# Designing a nanobody against a Klebsiella acyl-CoA synthetase

The target is an acyl-CoA synthetase from Klebsiella pneumoniae, and the chain used here may be just one domain of the enzyme. The binder is a 115-residue nanobody.

Target sequence: IIQGRMDDVMNIGGKRIATAEIENTLMGLEGVVEVVAAGTAHYLLGEIVALFVVTDIADPAQQAALKKNICARLVARCGRFAVPRRIHITSALPKTFSGKVMRRILA

Starting nanobody: EVQLVESGGGLVQAGESLRLSCAASGSISDFLFLGWYRQPPGKQREGVAAILGSGRLWYAESVKGRFAISKANAKNTVYLQMNSLRPEDTAVYYCKVATKSGAYWGQGTQVTVSS

The predicted pose of the binder on its target:
């Protein structure tokens, strides 16, 4: 399955970042099984980040900690502009949801 | 339930190679995630390389071009080929498998790279 990483570039207040860059950055965190990043419309910034995270963590408190770790890692590696407005936690994605078409469906 | 046993760690000099193996007690063909993590001295455990359920490979930026993850379904084994090792690669390396039934971790194998 080929992701459209080169074609999926978000523009957040004039700053550019590929969805693949965010996804690759987050794959290093414990608890992240898979992650999909998408840009969603924002009235001032143009776009903001939304994340869909597949985790093997079942406990809600640990899932909340994962969200905090996700944000901290994005600030450290990508900058504050890359911090997602929304992080959707799920226990599974369909096998084909890693593609560009699936990103639009999830967003 | 899947049990994972890592092997292949050891002490090596910078520039040398090691191959880590992770033998699973059950089938890994229906996986969501197969991967390697490492915990450097005094630091949090971090992802190194993974094979996703889609078949896509992922590598941490620090290991791209030097490490290669692979699997042999017939042997229920995940591998990490580590080339051009550096002292900063020193860590306990853990294998992780995530399936629909849960996540499973190995016990860890020490890799020490001397300068």
């Amino acid at each position: 399955i080929i992701q459209g990483r080169m074609d999926d570039v978000m523009n957040i207040g004039g700053k550019r970042i590929a969805t693949a860059e965010i996804e690759n950055t987050l794959m290093g965190l414990e608890g992240v099984v898979e992650v999909v990043a998408a840009g969603t419309a924002h009235y001032l910034l143009g776009e903001i980040v939304a994340l869909f995270v597949v985790t093997d963590i079942a406990d809600p408190a640990q899932q909340a900690a994962l969200k905090k770790n996700i944000c901290a890692r994005l600030v450290a590696r990508c900058g504050r502009f890359a911090v997602p407005r929304r992080i959707h936690i799920t226990s599974a994605l369909p096998k084909t949801f890693s593609g560009k078409v699936m990103r639009r469906i999830l967003a | 339930e899947v049990q994972l046993v890592e092997s292949g760690g050891g002490l090596v000099q910078a520039g040398e190679s090691l191959r880590l193996s992770c033998a699973a007690s059950g089938s890994i063909s229906d996986f969501l995630f197969l991967g390697w993590y490492r915990q450097p001295p005094g630091k949090q455990r971090e992802g190194v390389a993974a094979i996703l359920g889609s078949g896509r490979l992922w590598y941490a930026e620090s290991v791209k071009g030097r490490f290669a993850i692979s699997k042999a379904n017939a042997k229920n084994t995940v591998y990490l080929q580590m080339n051009s090792l550096r002292p900063e690669d020193t860590a306990v390396y853990y294998c992780k498998v995530a399936t629909k039934s849960g996540a499973y971790w190995g016990q860890g194998t020490q890799v020490t790279v001397s300068s």

The site takes in the target's helical N24, M27 and G28, its strand residues V32, V33, E34 and V54, and its loop residues E30, D56 and S91. Numbering runs sequentially along each chain, without an antibody scheme. Every structure and binding effect here is computed, not measured.

At the start, the nanobody's F33 rests on target M27 and V33, while its W58 lies against N24, M27 and G28 and hydrogen-bonds to the N24 backbone. Its framework residues Y37, R45 and W105 gather around target E30, and its G47 makes a backbone hydrogen bond with target G28. In CDR3, K96 and A103 meet target D56. Each trial makes substitutions in the running best and is compared with it.

1. What does F33->T/R56->T/W58->R do across CDR1 and CDR2? It is predicted to weaken binding greatly, and no reliable pose emerges. The nanobody gives up both aromatic rings that cover target M27, along with an arginine that only grazes target E23. Lost packing is a plausible cause, but the three substitutions cannot be judged separately.

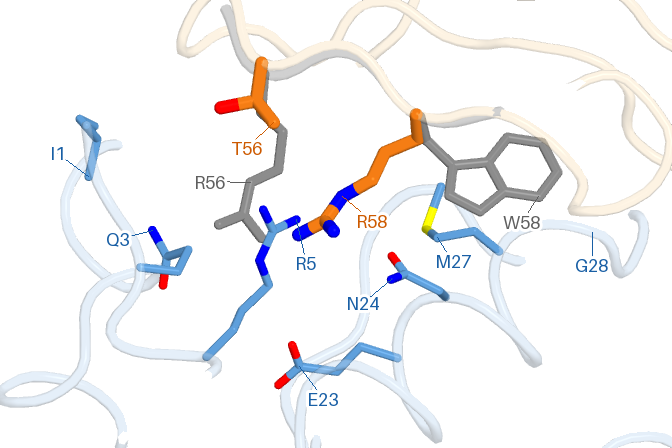
W58->R and R56->T overlaid on the earlier pose near target E23, N24, M27 and G28, with old side chains gray, new ones orange and target residues blue. Each close-up shows one of several predicted models, with close polar atoms joined by dashes; the text follows the consensus of the predictions, so the two can differ.

2. How does L32->P/R56->E/A103->P, one change in each CDR, fare? Predicted binding is much weaker, with no dependable placement. The nanobody's L32 and R56 touch the target only lightly, and its A103 sits against target D56. Two prolines restrict the backbone while glutamate reverses a charge, and any of these could be responsible.

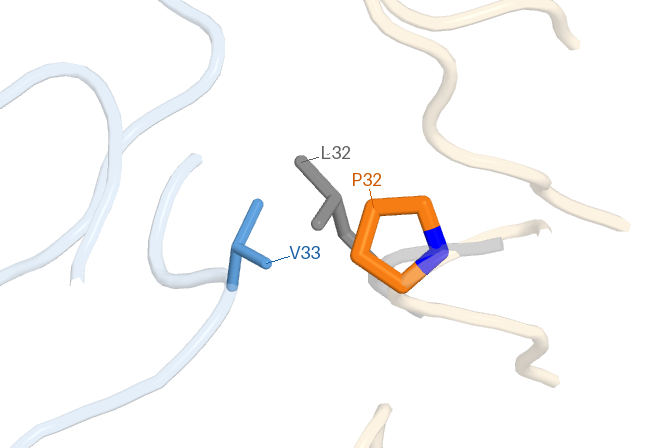
L32->P overlaid on the earlier pose beside target V33.

3. What about R56->W alone, in CDR2? This is predicted to weaken binding severely, leaving the pose uncertain. The arginine's faint contact with target E23 hardly explains so large an effect. Its charge or shape may matter in ways that direct contacts miss.

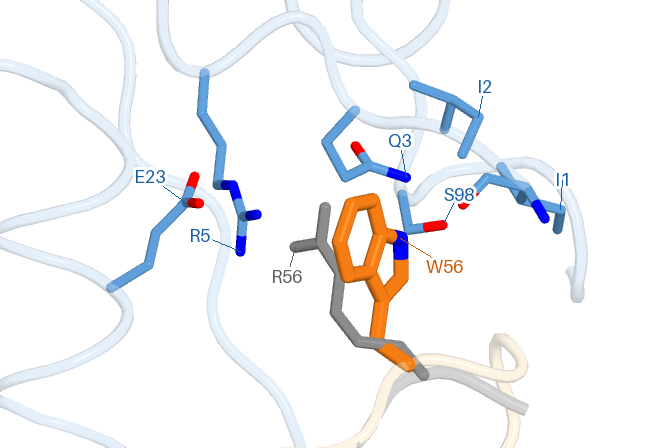
R56->W overlaid on the earlier pose near target Q3, R5 and E23.

4. What happens with L52->D, in the same loop? Predicted binding falls sharply, and the nanobody finds no convincing pose. Its leucine only brushes target M27 and V33, but both are nonpolar. Aspartate probably pays a price for shedding water there, and nearby target E34 may repel it.

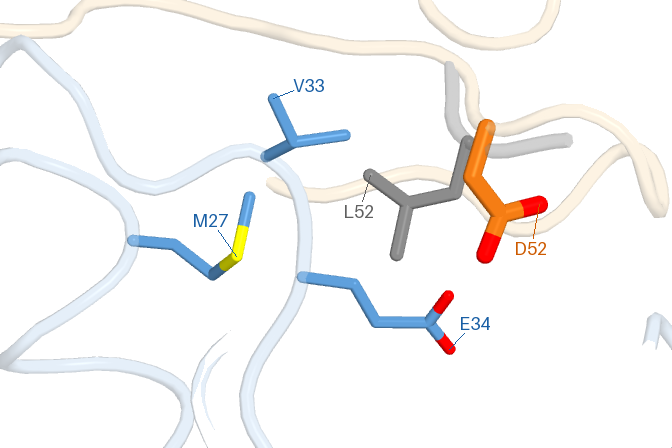
L52->D overlaid on the earlier pose among target M27, V33 and E34.

5. Does S29->A/L32->K/A103->P change the picture? The trio is predicted to strengthen binding and becomes the running best. Nanobody position 29 has no steady contact before or after. K32 skims target V33, as leucine did, and now also S91, while P103 takes over alanine's place against target D56. These small differences do not explain the gain or show which substitution earns it. Proline at 103 is at least acceptable in this company, despite its presence in trial 2.

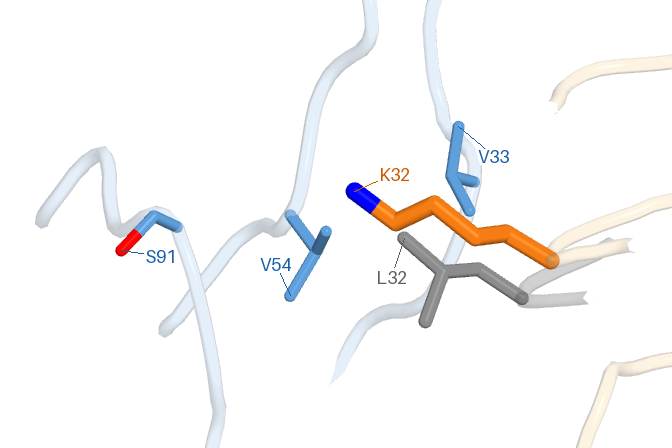
L32->K with target V33, V54 and S91.

6. What follows from F33->R in CDR1? It is predicted to strengthen binding, and this design takes over as the running best. Like phenylalanine, arginine packs against target M27 and V33, but it also hydrogen-bonds to the backbone of target M27, V32 and V33. Its long stem suits the nonpolar surface, and its tip supplies donors that phenylalanine lacks, which likely explains the gain. The nanobody's L52 also settles onto M27, while its R56 loses a hydrogen bond to target N24.

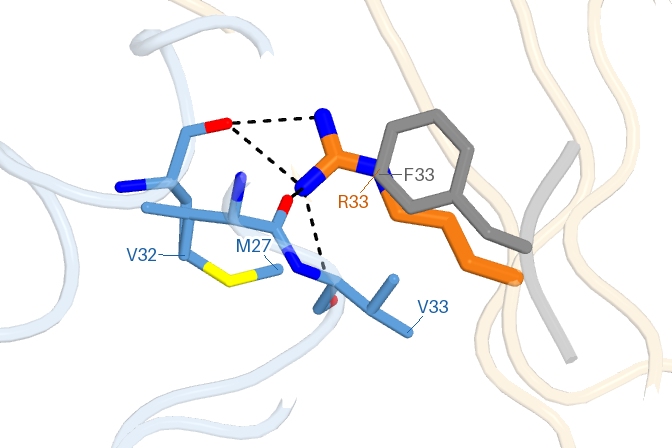
F33->R with target M27, V32 and V33.

7. How does CDR3 respond to K96->Y? The substitution is predicted to weaken binding heavily, and no trustworthy pose remains. Lysine forms a salt bridge with target D56, which a neutral, bulkier tyrosine cannot reproduce. That charge pair looks like an anchor for the interface.

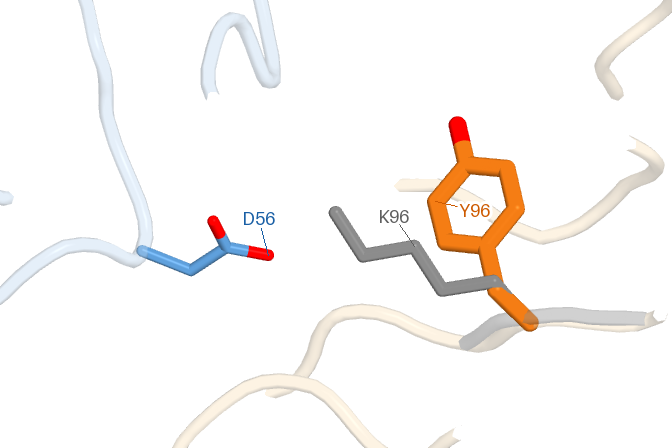
K96->Y overlaid on the earlier pose beside target D56.

8. And R56->K, which exchanges one basic residue for another? The model predicts far weaker binding and cannot place the nanobody with confidence. In the running best, this arginine only just reaches target M27, so contacts again offer little explanation. Since both lysine and tryptophan fare badly, neither charge nor bulk alone seems enough, and arginine's particular shape may matter.

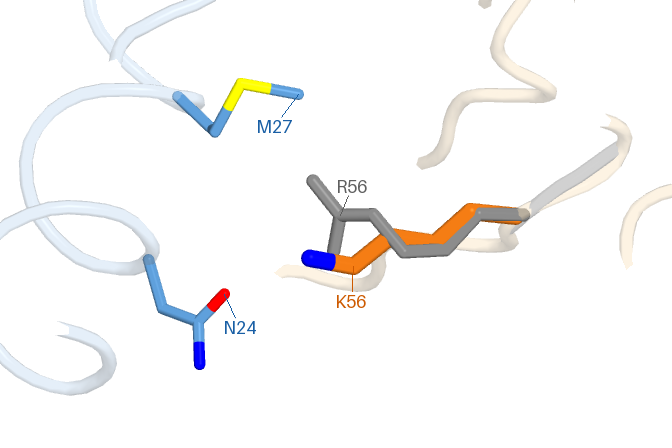
R56->K overlaid on the earlier pose near target N24 and M27.

9. What does the opposite exchange, K32->R, do in CDR1? Predicted binding is about the same, so the running best keeps its lysine. That lysine lightly touches target V33, V54 and S91, whereas arginine hydrogen-bonds to the S91 backbone. A bond at the rim may simply replace one made with water.

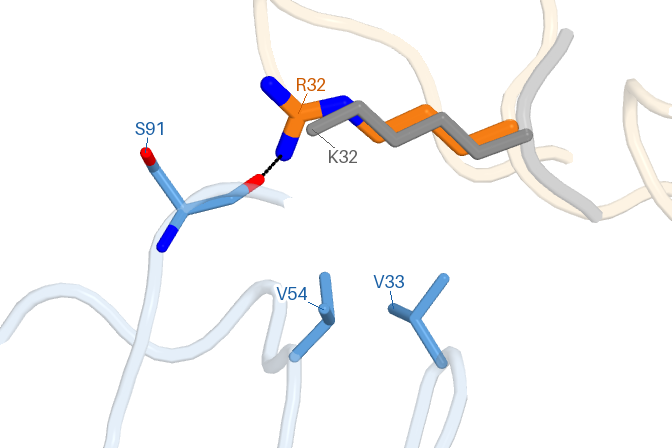
K32->R with target V33, V54 and S91.

10. Where does R33->H/W58->F/P103->A lead? It is predicted to weaken binding drastically, with no well-defined pose. Histidine is probably too short to match arginine's three backbone partners on the target. Phenylalanine offers less surface than tryptophan to target M27 and G28, and the alanine beside target D56 undoes part of trial 5. Their separate costs are unknown.

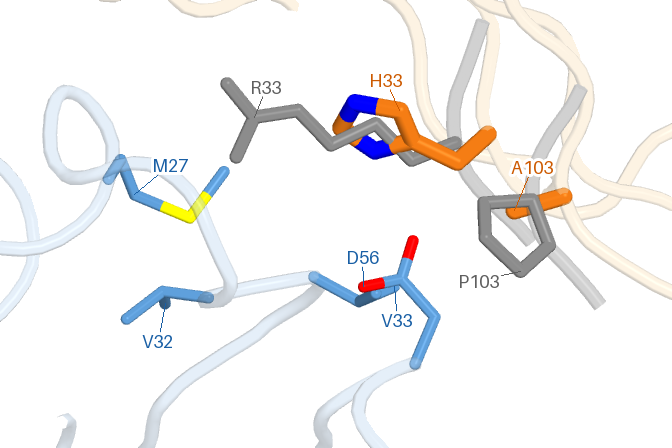
R33->H and P103->A overlaid on the earlier pose with target M27, V32, V33 and D56.

11. What is the effect of K32->Y/L52->F/P103->V? Much weaker binding is predicted, and the complex has no reliable arrangement. Rings replace the lysine near target S91 and the leucine on target M27, while valine replaces the proline against target D56. Crowding or a shifted loop could be the cause, but this trial cannot say where.

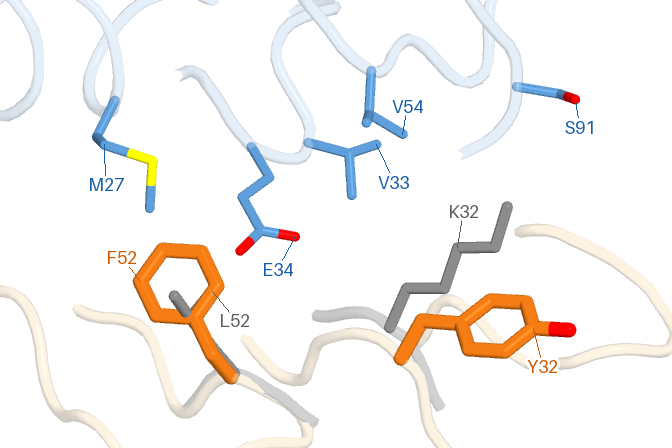
L52->F and K32->Y overlaid on the earlier pose near target M27, V33, E34 and S91.

12. How does R33->L compare with the running best? Leucine is predicted to weaken binding. It still packs on target V33, but loses arginine's backbone hydrogen bonds and its contact with target M27. The nanobody's Y37 also comes off target E30, and its L52 off M27. Together with trial 6, this suggests that position 33 benefits from reach and hydrogen-bond donors as well as nonpolar surface.

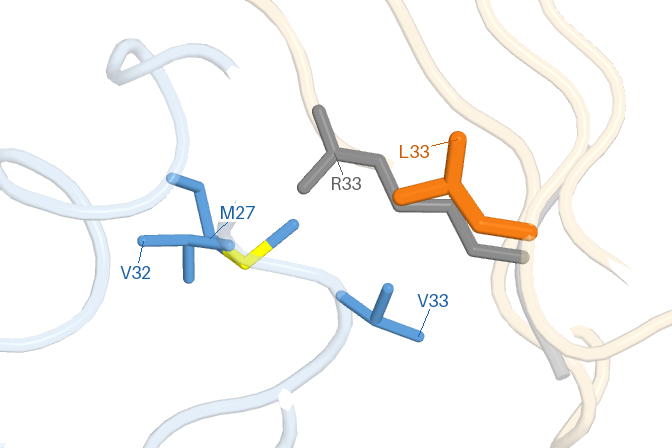
R33->L with target M27, V32 and V33.

13. What does L52->E bring to CDR2? It brings a steep drop in predicted binding and no credible pose. Leucine now packs on target M27, and glutamate would put a negative charge in that nonpolar spot. The extra carbon relative to the aspartate of trial 4 does not appear to help.

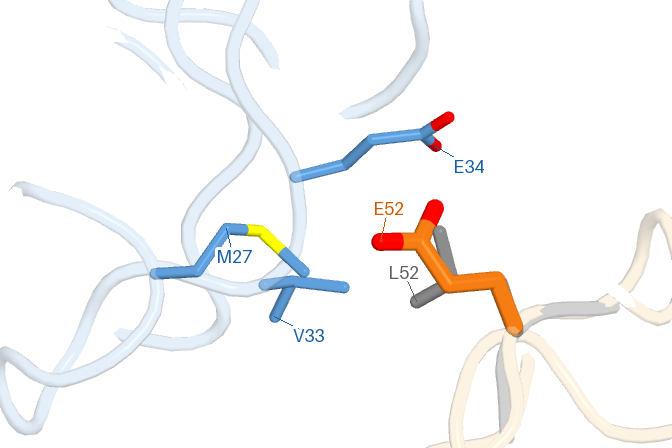
L52->E overlaid on the earlier pose among target M27, V33 and E34.

14. And L52->Y at the same position? Tyrosine is predicted to weaken binding greatly, although a pose is still obtained. It trades leucine's packing on target M27 for a hydrogen bond to the target V33 backbone. Meanwhile, the nanobody's R33 loses its own bond to that backbone and its packing on M27. The ring seems to compete with the arginine, so position 52 apparently needs to be compact as well as nonpolar.

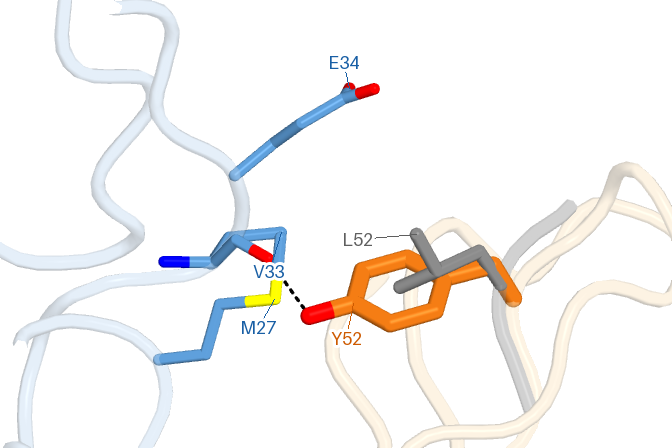
L52->Y with target M27, V33 and E34.

15. How does the design take R56->N/K96->V/P103->F? The set is predicted to weaken binding profoundly, leaving its placement unresolved. Valine removes the salt bridge to target D56, phenylalanine puts a ring beside that acid, and asparagine replaces the arginine near target M27. The result agrees with the single substitutions at nanobody positions 56 and 96, but says little about phenylalanine itself.

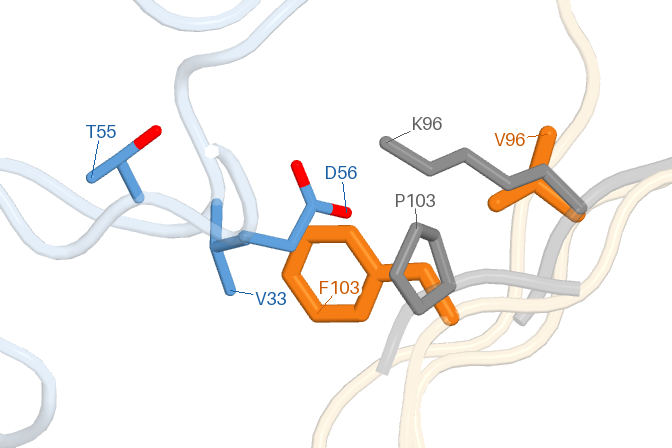
P103->F and K96->V overlaid on the earlier pose with target V33, T55 and D56.

16. What if K32->G removes a CDR1 side chain altogether? Predicted binding is essentially unchanged, and the running best stays. Glycine grazes target V33, L93, P94 and T96. The nanobody's K100 gains packing on target L93, while its R33 loses the bond to the target V33 backbone. These shifts may cancel, and the lysine side chain at 32 appears dispensable.

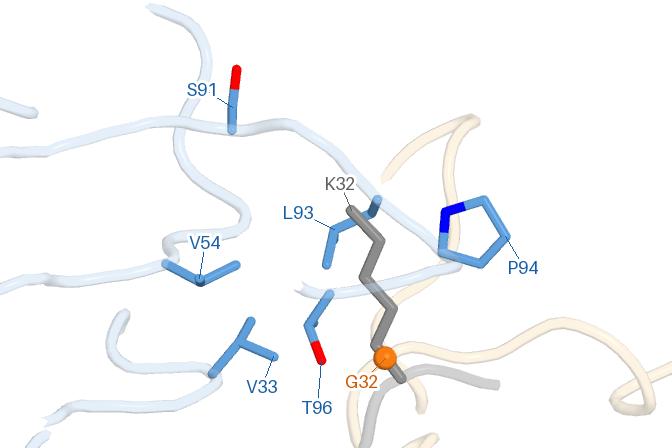
K32->G with target V33, S91, L93, P94 and T96.

17. What comes of P103->R in CDR3? It leaves predicted binding roughly level and is not carried forward. Arginine packs against target D56 as proline does, and adds a salt bridge to it. The nanobody's K96 already pairs with that acid, so a second positive partner may have little to add.

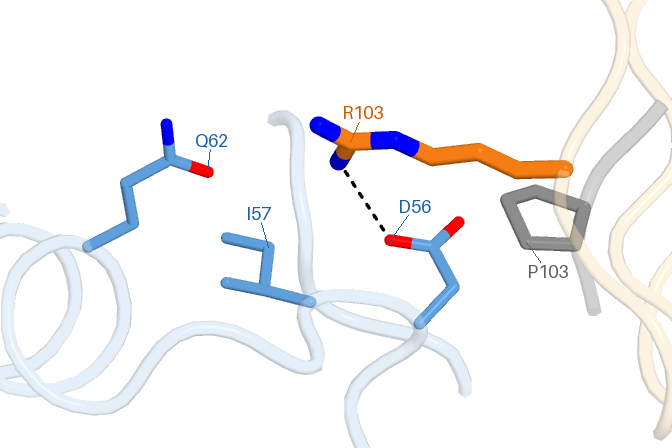
P103->R with target D56, I57 and Q62.

18. What does K32->Y do by itself? It makes little difference to predicted binding, and the running best is retained. In place of lysine's light contacts, tyrosine packs on target L93, P94 and K95 and hydrogen-bonds to the L93 backbone. More contact at this edge again brings no clear benefit. The loss in trial 11 therefore probably comes from L52->F, P103->V or the combination.

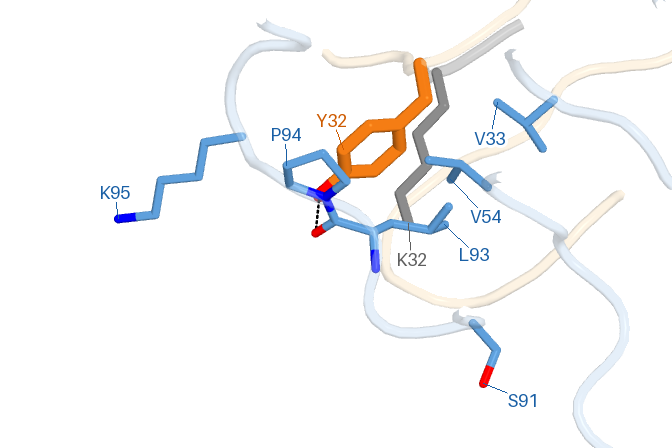
K32->Y with target S91, L93, P94 and K95.

The overall best is the design from trial 6, carrying S29->A/L32->K/F33->R/A103->P. It has a confidently modelled interface and is predicted to bind far more strongly than the starting nanobody.

Final nanobody: EVQLVESGGGLVQAGESLRLSCAASGSIADFKRLGWYRQPPGKQREGVAAILGSGRLWYAESVKGRFAISKANAKNTVYLQMNSLRPEDTAVYYCKVATKSGPYWGQGTQVTVSS

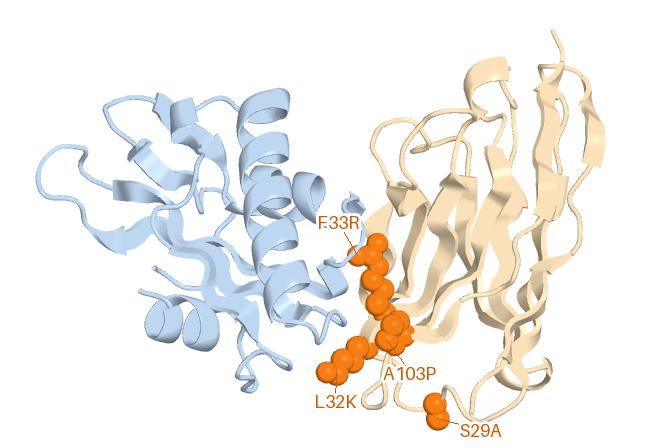
The whole final complex, with the target pale blue, the nanobody pale orange and the side chains that differ from the start as orange spheres.

For this target, the predictions favor an arginine at nanobody position 33 that both packs on target M27 and V33 and hydrogen-bonds to the backbone of M27, V32 and V33. Around it, the nanobody's L52 and W58 cover M27, and its A98 rests on V33. Two salt bridges flank this patch, from nanobody K96 to target D56 and from nanobody R45 to target E30. The framework contacts of R45, Y37, W105 and G47 are present in both the starting and final designs, though no trial tests them.

The predictions also favor keeping the nanobody's R56, however slight its contacts look. They argue against acids or tyrosine at nanobody position 52, leucine at 33 and losing the lysine at 96. There is more freedom at 32, where lysine, arginine, glycine and tyrosine fare alike, and at 103, where proline and arginine do. Extra contacts at those two positions bring no clear predicted gain, so the priority is a well-fitted center on target M27 and V33 with the neighboring charges paired.